# Mutating a helical minibinder against a barnacle Rap exchange factor-like protein

The target is Rap guanine nucleotide exchange factor 4-like from the barnacle Amphibalanus amphitrite, and the sequence used may be a single domain of it. The site combines a largely hydrophobic helical surface with neighbouring strands and loops. The binder, 63 residues long, meets it with two helices.

Target: MYRMSPIQPWLEALDKRPGERTMTDVQYVAELLRSIATLRDLPHELILDLASCAYLEDLEEGVTLFRQGDRGTNWYAVLSGSVSAFPSRDATDKLRQGVEPSCLWSGATFGESVLTDSPRHLTMVTREPCQLVRIEQRDFRKLWH

Starting binder: MSRRKKYLKILRRMLLAFIAQLIKYMEGHNSEELKEYYKEIIEDFEEKIEELLEELEEEEEEE

Co-folded model of the target and the binder:
């Protein structure tokens, strides 16, 4: 069999609801999570725990994921596409006219404010259609307990 | 070693990695106002990391 690039078992596994995943699905999602530098070196049991509860987000261009100052509960990683980071609550803020936002590409993470239980520091908007990993704060907190 | 101590070390490493990303964003801007804003974010996370270090020291003493 020659390799078929468009169908990837880890995306199929991640696209299932967490409760519908088999152990094989969880192992595929864990492999995907290890491709994200921030998660790569986590102990095996922690990666499996995250793989059991992570979600796939399939978003169109121009979606605001959260705004500066919000109290959100989701952490994200970019699988495909790109996301703009704006250092103000309004992406069209006059104070930022002519200033390009930071661009986050595949492998980048954002939303770390949930790890410190802090308000969002940046406004995040998709630049193009994106696939993201989403992990909820409560699922990170379960690793502590 | 305690399970909580392992998690605090991992959390610290994740926050340090994110600080490295924020530094790249800050250095990508020419505006001093924007650089100062990123610097404030970095300092907030650094303070949280200091709190984690204190918790790790307490866990080691309770061992």

All structures and binding outcomes here are computer predictions, not measurements. Each mutant is made from, and compared with, the best binder so far, called the parent.

## 1. p.Lys48Leu

Predicted affinity is lower, so the starting binder remains the parent. Leucine in the second helix still rests on target Thr116, as lysine does. However, binder Asp44 loses its hydrogen bond to target His121, and binder Phe45 leaves target Glu112 and Thr116. The shorter, branched side chain may seat this stretch of helix less well.

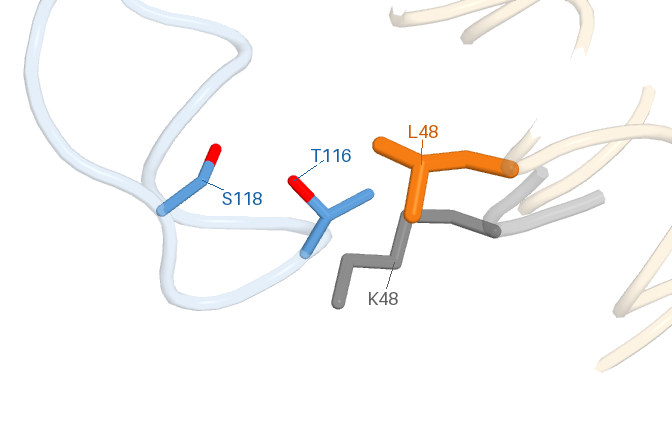
The p.Lys48Leu mutation beside target Thr116 and Ser118, with the old side chain gray, the new one orange and target residues blue. In every panel, a dashed line is a polar contact in that particular model; the text goes by what most predictions agree on, which may be fewer bonds.

## 2. p.Ile10Thr

This mutant has higher predicted affinity and becomes the parent. Isoleucine in the first helix touches target Leu42 and Pro43, whereas threonine touches Leu42, Leu46 and Trp144. Binder Met14 gains target Leu39 and Leu42, and binder Ala17 gains target Thr38, although binder Tyr38 loses target Leu122. A smaller side chain plausibly lets the helix settle closer.

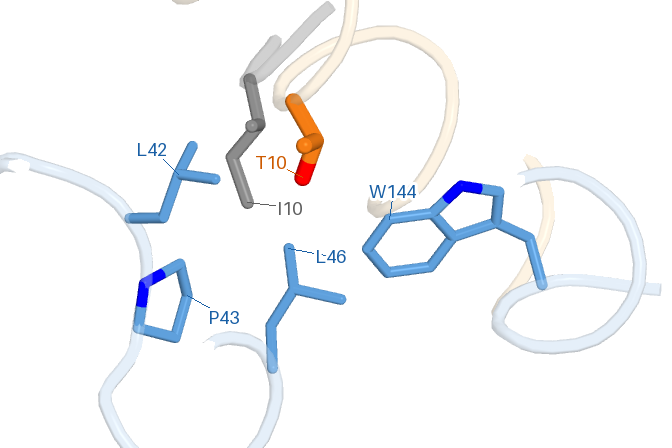
Position 10 in p.Ile10Thr, with target Leu42, Pro43, Leu46 and Trp144.

## 3. p.Phe45Tyr

Predicted affinity is essentially unchanged, and the parent stays. The second-helix ring keeps its place against target Glu112, Thr116 and His121, while packing on Ser113 gives way to a hydrogen bond with that residue's backbone. The bond may only repay the cost of taking the hydroxyl out of water.

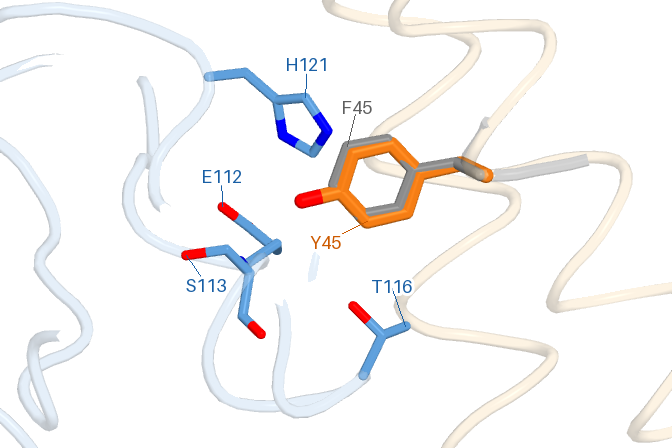
The p.Phe45Tyr mutation among target Glu112, Ser113, Thr116 and His121.

## 4. p.Gln21Leu + p.His29Glu + p.Leu34Ile + p.Phe45Leu

The combination has much lower predicted affinity and is dropped. Leu21 cannot make glutamine's hydrogen bond to the target Thr109 backbone, and Glu29 in the binder's loop loses histidine's bond to target Ser102. Ile34 holds on to target Pro87, but Leu45 retains only target Thr116 from the ring's broad footprint. Any of these losses could contribute.

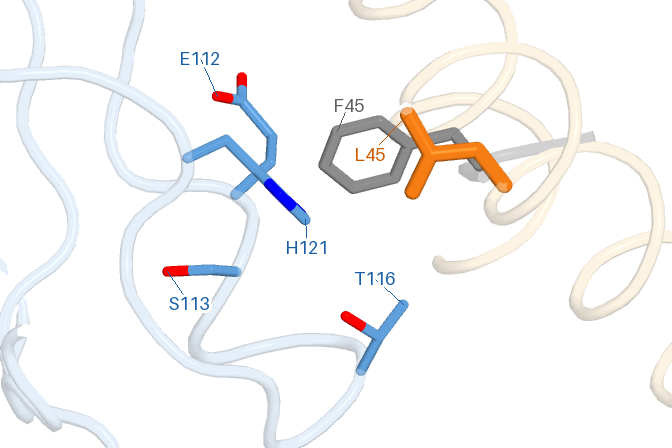
The p.Phe45Leu mutation, with target Glu112, Ser113, Thr116 and His121.

## 5. p.Phe18Tyr

Predicted affinity comes out lower, leaving the parent in place. Either ring, projecting from the first helix, lies against target Glu112. Binder Met14 loses target Leu42 and binder Gln21 loses target Ala108, suggesting that the hydroxyl nudges the helix in this background.

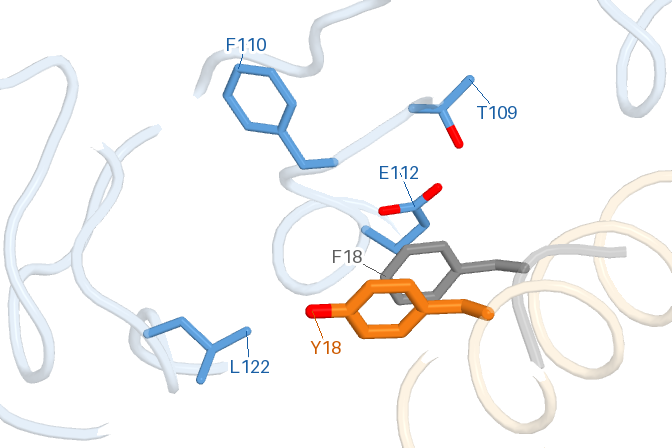
Position 18 in p.Phe18Tyr, near target Thr109, Phe110, Glu112 and Leu122.

## 6. p.Tyr7Lys

Here predicted affinity is far lower, and the mutation is not kept. Lysine, early in the first helix, still touches target Trp144 but has no ring to lay against it. Binder Leu11 gains that tryptophan, while binder Met14 loses target Leu39 and binder Phe45 loses target Ser113. Contacts around target Ser102 also reshuffle. These mixed changes do not clearly explain so large a drop.

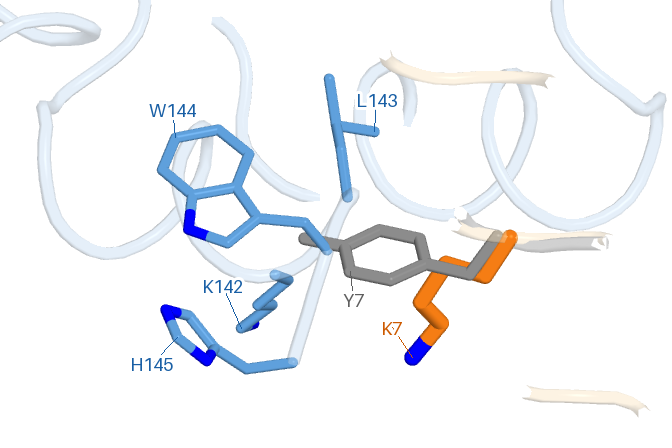
The p.Tyr7Lys mutation near target Lys142, Leu143, Trp144 and His145, with the old binder laid onto the new pose.

## 7. p.Arg3Pro

Predicted affinity stays about level, so the parent is retained. Arginine only grazes target Trp144 and His145, and proline makes no lasting contact. Proline is generally tolerated in a helix's first turn, where its missing backbone NH is not needed.

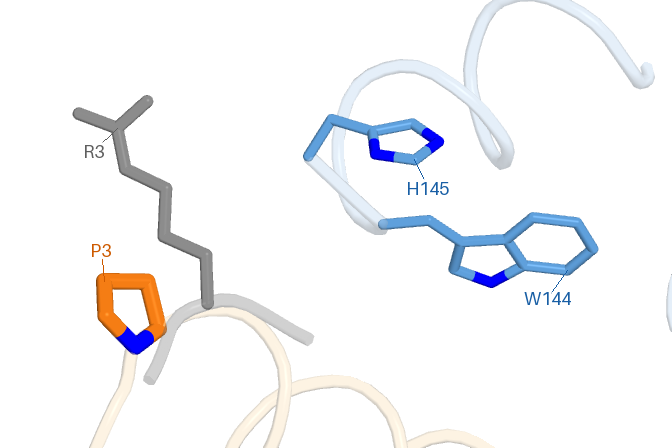
The p.Arg3Pro mutation, with target Trp144 and His145.

## 8. p.Arg3Leu + p.Tyr37Phe + p.Tyr38Ile + p.Ile41Tyr

Much lower predicted affinity rules this mutant out. It has no reliable placement on the target, so only the parent offers clues. There, binder Tyr37 hydrogen-bonds to target Gln68 and the His121 backbone, binder Tyr38 bonds to target Ser102, and binder Ile41 fits against target His121 and Leu122. Removing both hydroxyls and enlarging position 41 may disrupt this face of the second helix. Position 3 is peripheral.

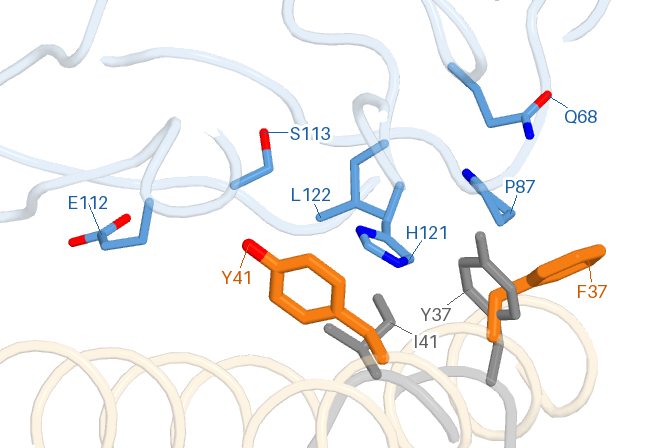
The p.Tyr37Phe and p.Ile41Tyr mutations, with target Gln68, Pro87, Glu112, Ser113, His121 and Leu122.

## 9. p.Tyr7Leu + p.His29Leu + p.Phe45Ser + p.Lys48Thr

Predicted affinity is far below the parent's, and the set is discarded. Leu7 adds target Leu46 and Leu143 to the Trp144 contact, and Thr48 keeps target Thr116. Leu29, however, touches target Ser102 without a hydrogen bond, and small Ser45 nearly vacates the ring's site. As in mutant 4, losses at positions 29 and 45 are plausible causes but cannot be separated.

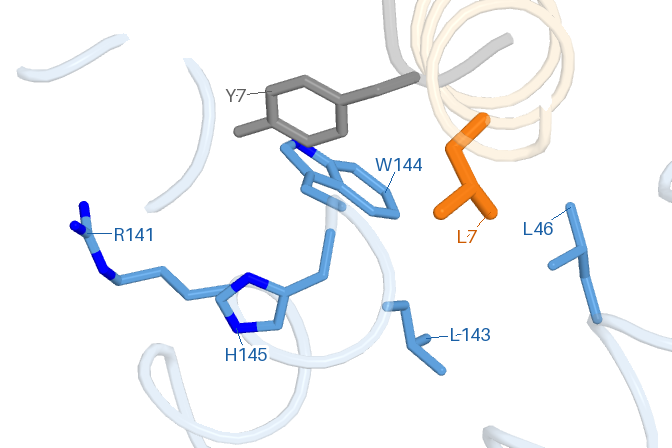
The p.Tyr7Leu mutation among target Leu46, Arg141, Leu143, Trp144 and His145.

## 10. p.Tyr7Lys + p.Phe18Tyr + p.Tyr25Glu + p.Phe45Tyr

Together these give higher predicted affinity, and all four enter the new parent. Lys7 stays on target Trp144, now joined by binder Leu11, and Tyr18 stays on target Glu112. Glu25, in the first helix, keeps target Leu104 but gives up Ser102, against which binder His29 now packs. Tyr45 again bonds to the target Ser113 backbone.

Singly, the mutations at 7 and 18 lower predicted affinity and the one at 45 is neutral, so their effects seem to depend on context. Glu25 is never tested alone and cannot be given the credit.

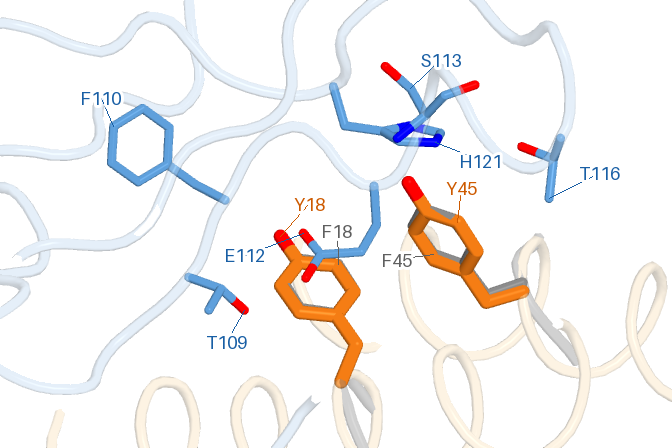
The p.Phe45Tyr and p.Phe18Tyr mutations, with target Thr109, Phe110, Glu112, Ser113, Thr116 and His121.

## 11. p.Arg3Thr + p.Arg13His + p.Gln21Asn + p.Tyr38Ala

This mutant's predicted affinity is much lower, and the parent stands. Thr3 keeps target His145 but not Trp144, while His13 firms up a slight contact with target Leu42. Asn21, a carbon shorter than glutamine, no longer reaches target Ala108 or the Thr109 backbone. Ala38 gives up both the bond to target Ser102 and packing on Leu122. Those two shortened side chains probably matter most.

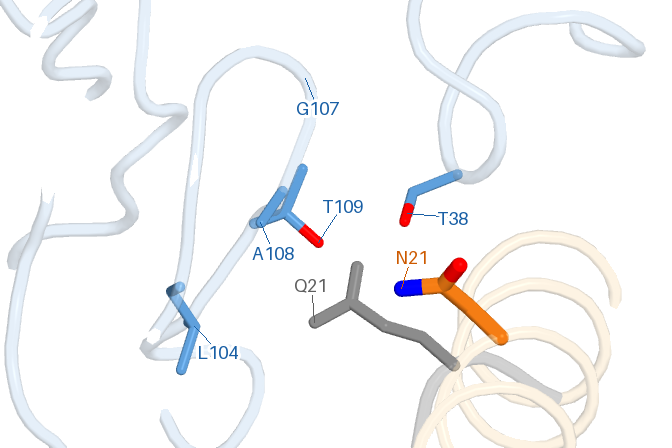
The p.Gln21Asn mutation beside target Thr38, Leu104, Gly107, Ala108 and Thr109.

## 12. p.Lys6Arg

Little changes in predicted affinity, and lysine is kept. Neither side chain at this first-helix position holds a steady target contact, and the positive charge is preserved. Binder Arg3 slips off target Trp144 at no evident cost.

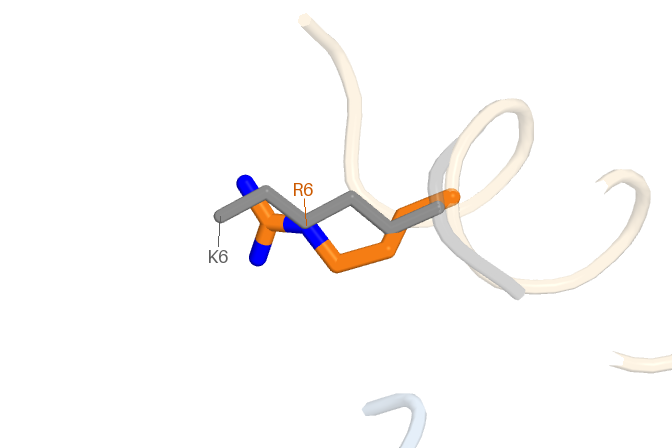
The p.Lys6Arg mutation, with no target residue close enough to draw.

## 13. p.Arg3Lys + p.Leu15Pro + p.Tyr18Trp + p.Tyr38Phe

The result is far lower predicted affinity, and nothing carries forward. The mutant's position on the target is uncertain. In the parent, binder Leu15 lies against target Leu115 and Thr116, and a mid-helix proline there probably distorts the backbone. Trp18 also adds bulk where tyrosine meets target Glu112, and Phe38 lacks the hydroxyl that bonds to target Ser102. Lys3 conserves the charge.

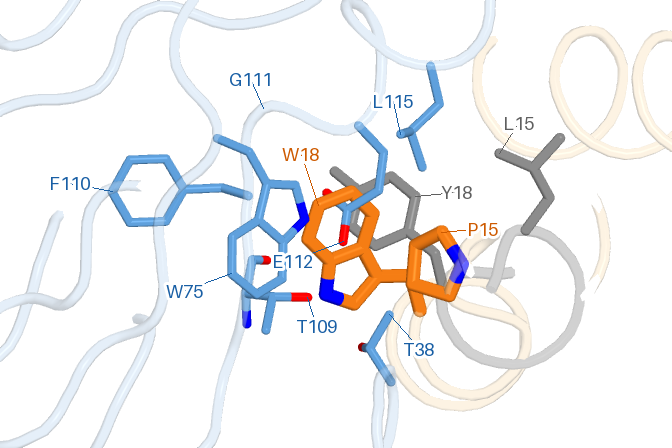
The p.Tyr18Trp and p.Leu15Pro mutations laid onto the parent's pose, with target Thr38, Trp75, Thr109, Phe110, Gly111, Glu112 and Leu115.

## 14. p.Leu11Phe + p.Leu15Ile + p.Tyr18Ile + p.Glu25Asn

Predicted affinity ends up much lower, so the parent is unchanged. Phe11 preserves contact with target Leu115 and Trp144, and Ile18 adds target Thr38 to Glu112. But Ile15 leaves target Leu115 and Thr116, and Asn25 only brushes target Leu104. Binder Arg3 and Lys7 lose their packing on target Trp144, despite new hydrogen bonds from binder Lys7 and Gln21. The reshaped first helix may fit less snugly overall.

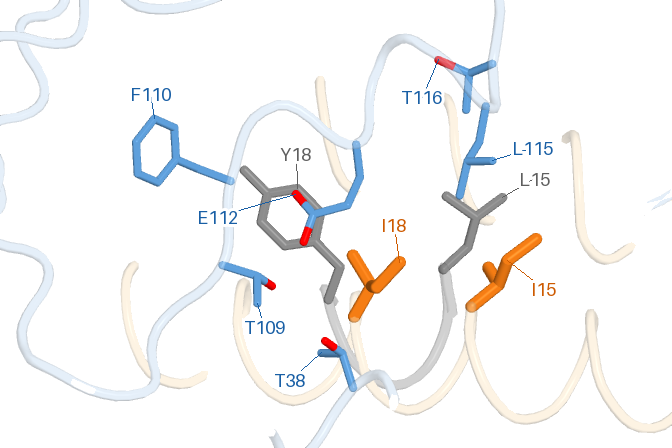
The p.Tyr18Ile and p.Leu15Ile mutations, with target Thr38, Thr109, Phe110, Glu112, Leu115 and Thr116.

## 15. p.Arg3Pro + p.Leu11Ile + p.Glu33Ile + p.Leu34Met

Higher predicted affinity makes this mutant the parent. In the second helix, Ile33 replaces a glutamate that barely reaches target Lys94 and settles on Val99, while Met34 spans target Pro87 and Val99. Pro3 retreats from the target, and Ile11 keeps target Trp144 but loses Leu115. Binder Lys6, Arg13 and Met14 gain target Leu46, Leu42 and Trp75, respectively, though binder Leu15 and Tyr37 lose some contacts. Hydrophobic cover for Val99 is a plausible benefit, but no mutant isolates it.

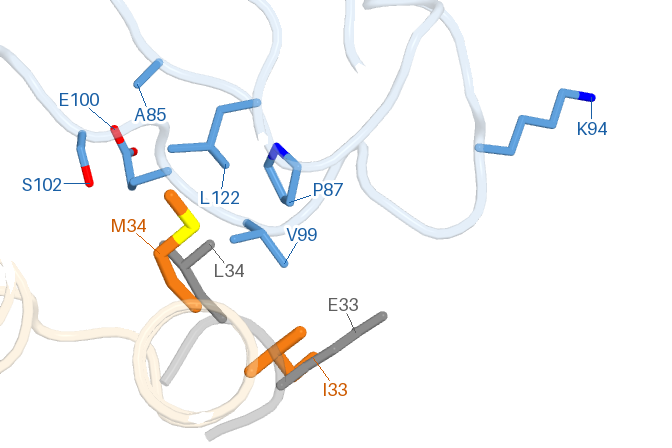
The p.Leu34Met and p.Glu33Ile mutations, with target Ala85, Pro87, Lys94, Val99, Glu100, Ser102 and Leu122.

## 16. p.Leu15Pro + p.Tyr18Leu + p.Gln21Arg + p.Asp44Asn

Predicted affinity is far lower, and the mutant is set aside. No dependable binding pose emerges. Binder Leu15 hardly contacts the target in this parent, so proline more likely harms the helix itself. The other mutations remove the ring on target Glu112, replace the glutamine bonded to target Thr109, and neutralize the aspartate bonded to target His121.

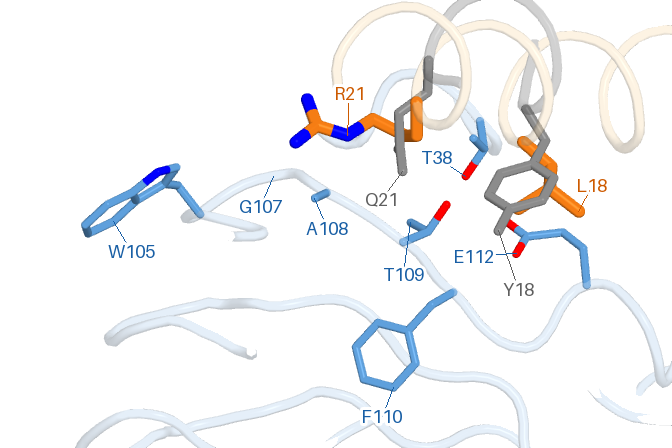
The p.Gln21Arg and p.Tyr18Leu mutations laid onto the parent's pose, with target Thr38, Trp105, Gly107, Ala108, Thr109, Phe110 and Glu112.

## Final design

The best design is mutant 15, which also carries the mutations of mutants 2 and 10. Its predicted affinity is far higher than the starting binder's, and its interface is modelled with confidence.

Final binder: MSPRKKKLKTIRRMLLAYIAQLIKEMEGHNSEIMKEYYKEIIEDYEEKIEELLEELEEEEEEE

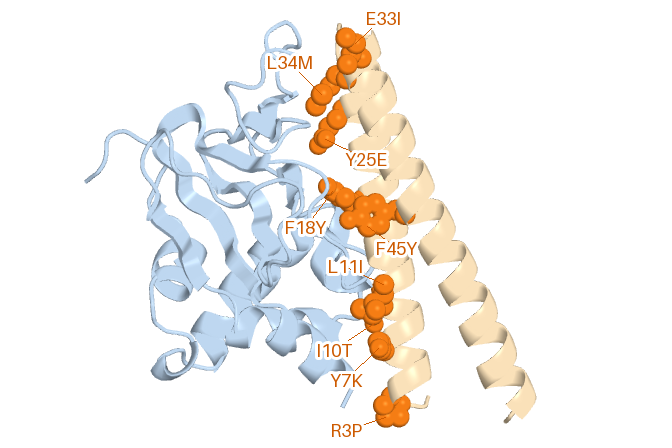
The final complex, with the target pale blue, the binder pale orange and side chains that differ from the start as orange spheres.

## What this target wants

On the binder's first helix, the predictions favor a small threonine at position 10, against target Leu42 and Leu46. Beside it, binder Met14, never mutated, fills the hydrophobic patch of target Leu39, Leu42, Trp75, Leu115 and Phe140. Binder Lys7 and Ile11 cover target Trp144 and binder Tyr18 meets target Glu112, but these appear only as parts of favorable combinations.

On the second helix, they favor hydrophobic residues at 33 and 34 over target Val99 and Pro87, an aromatic ring at 45 against target Glu112, Thr116 and His121, and lysine rather than leucine at 48.

They also favor keeping the hydrogen bonds from binder Gln21 to target Thr109, binder Tyr38 to target Ser102, binder His29 to the target Glu100 backbone, and binder Asp44 to target His121. Every mutant replacing one of these binder residues has much lower predicted affinity, though always alongside other mutations. On the same evidence, avoid proline at 15 and non-aromatic residues at 45. Positions 3 and 6 tolerate the single mutations tried.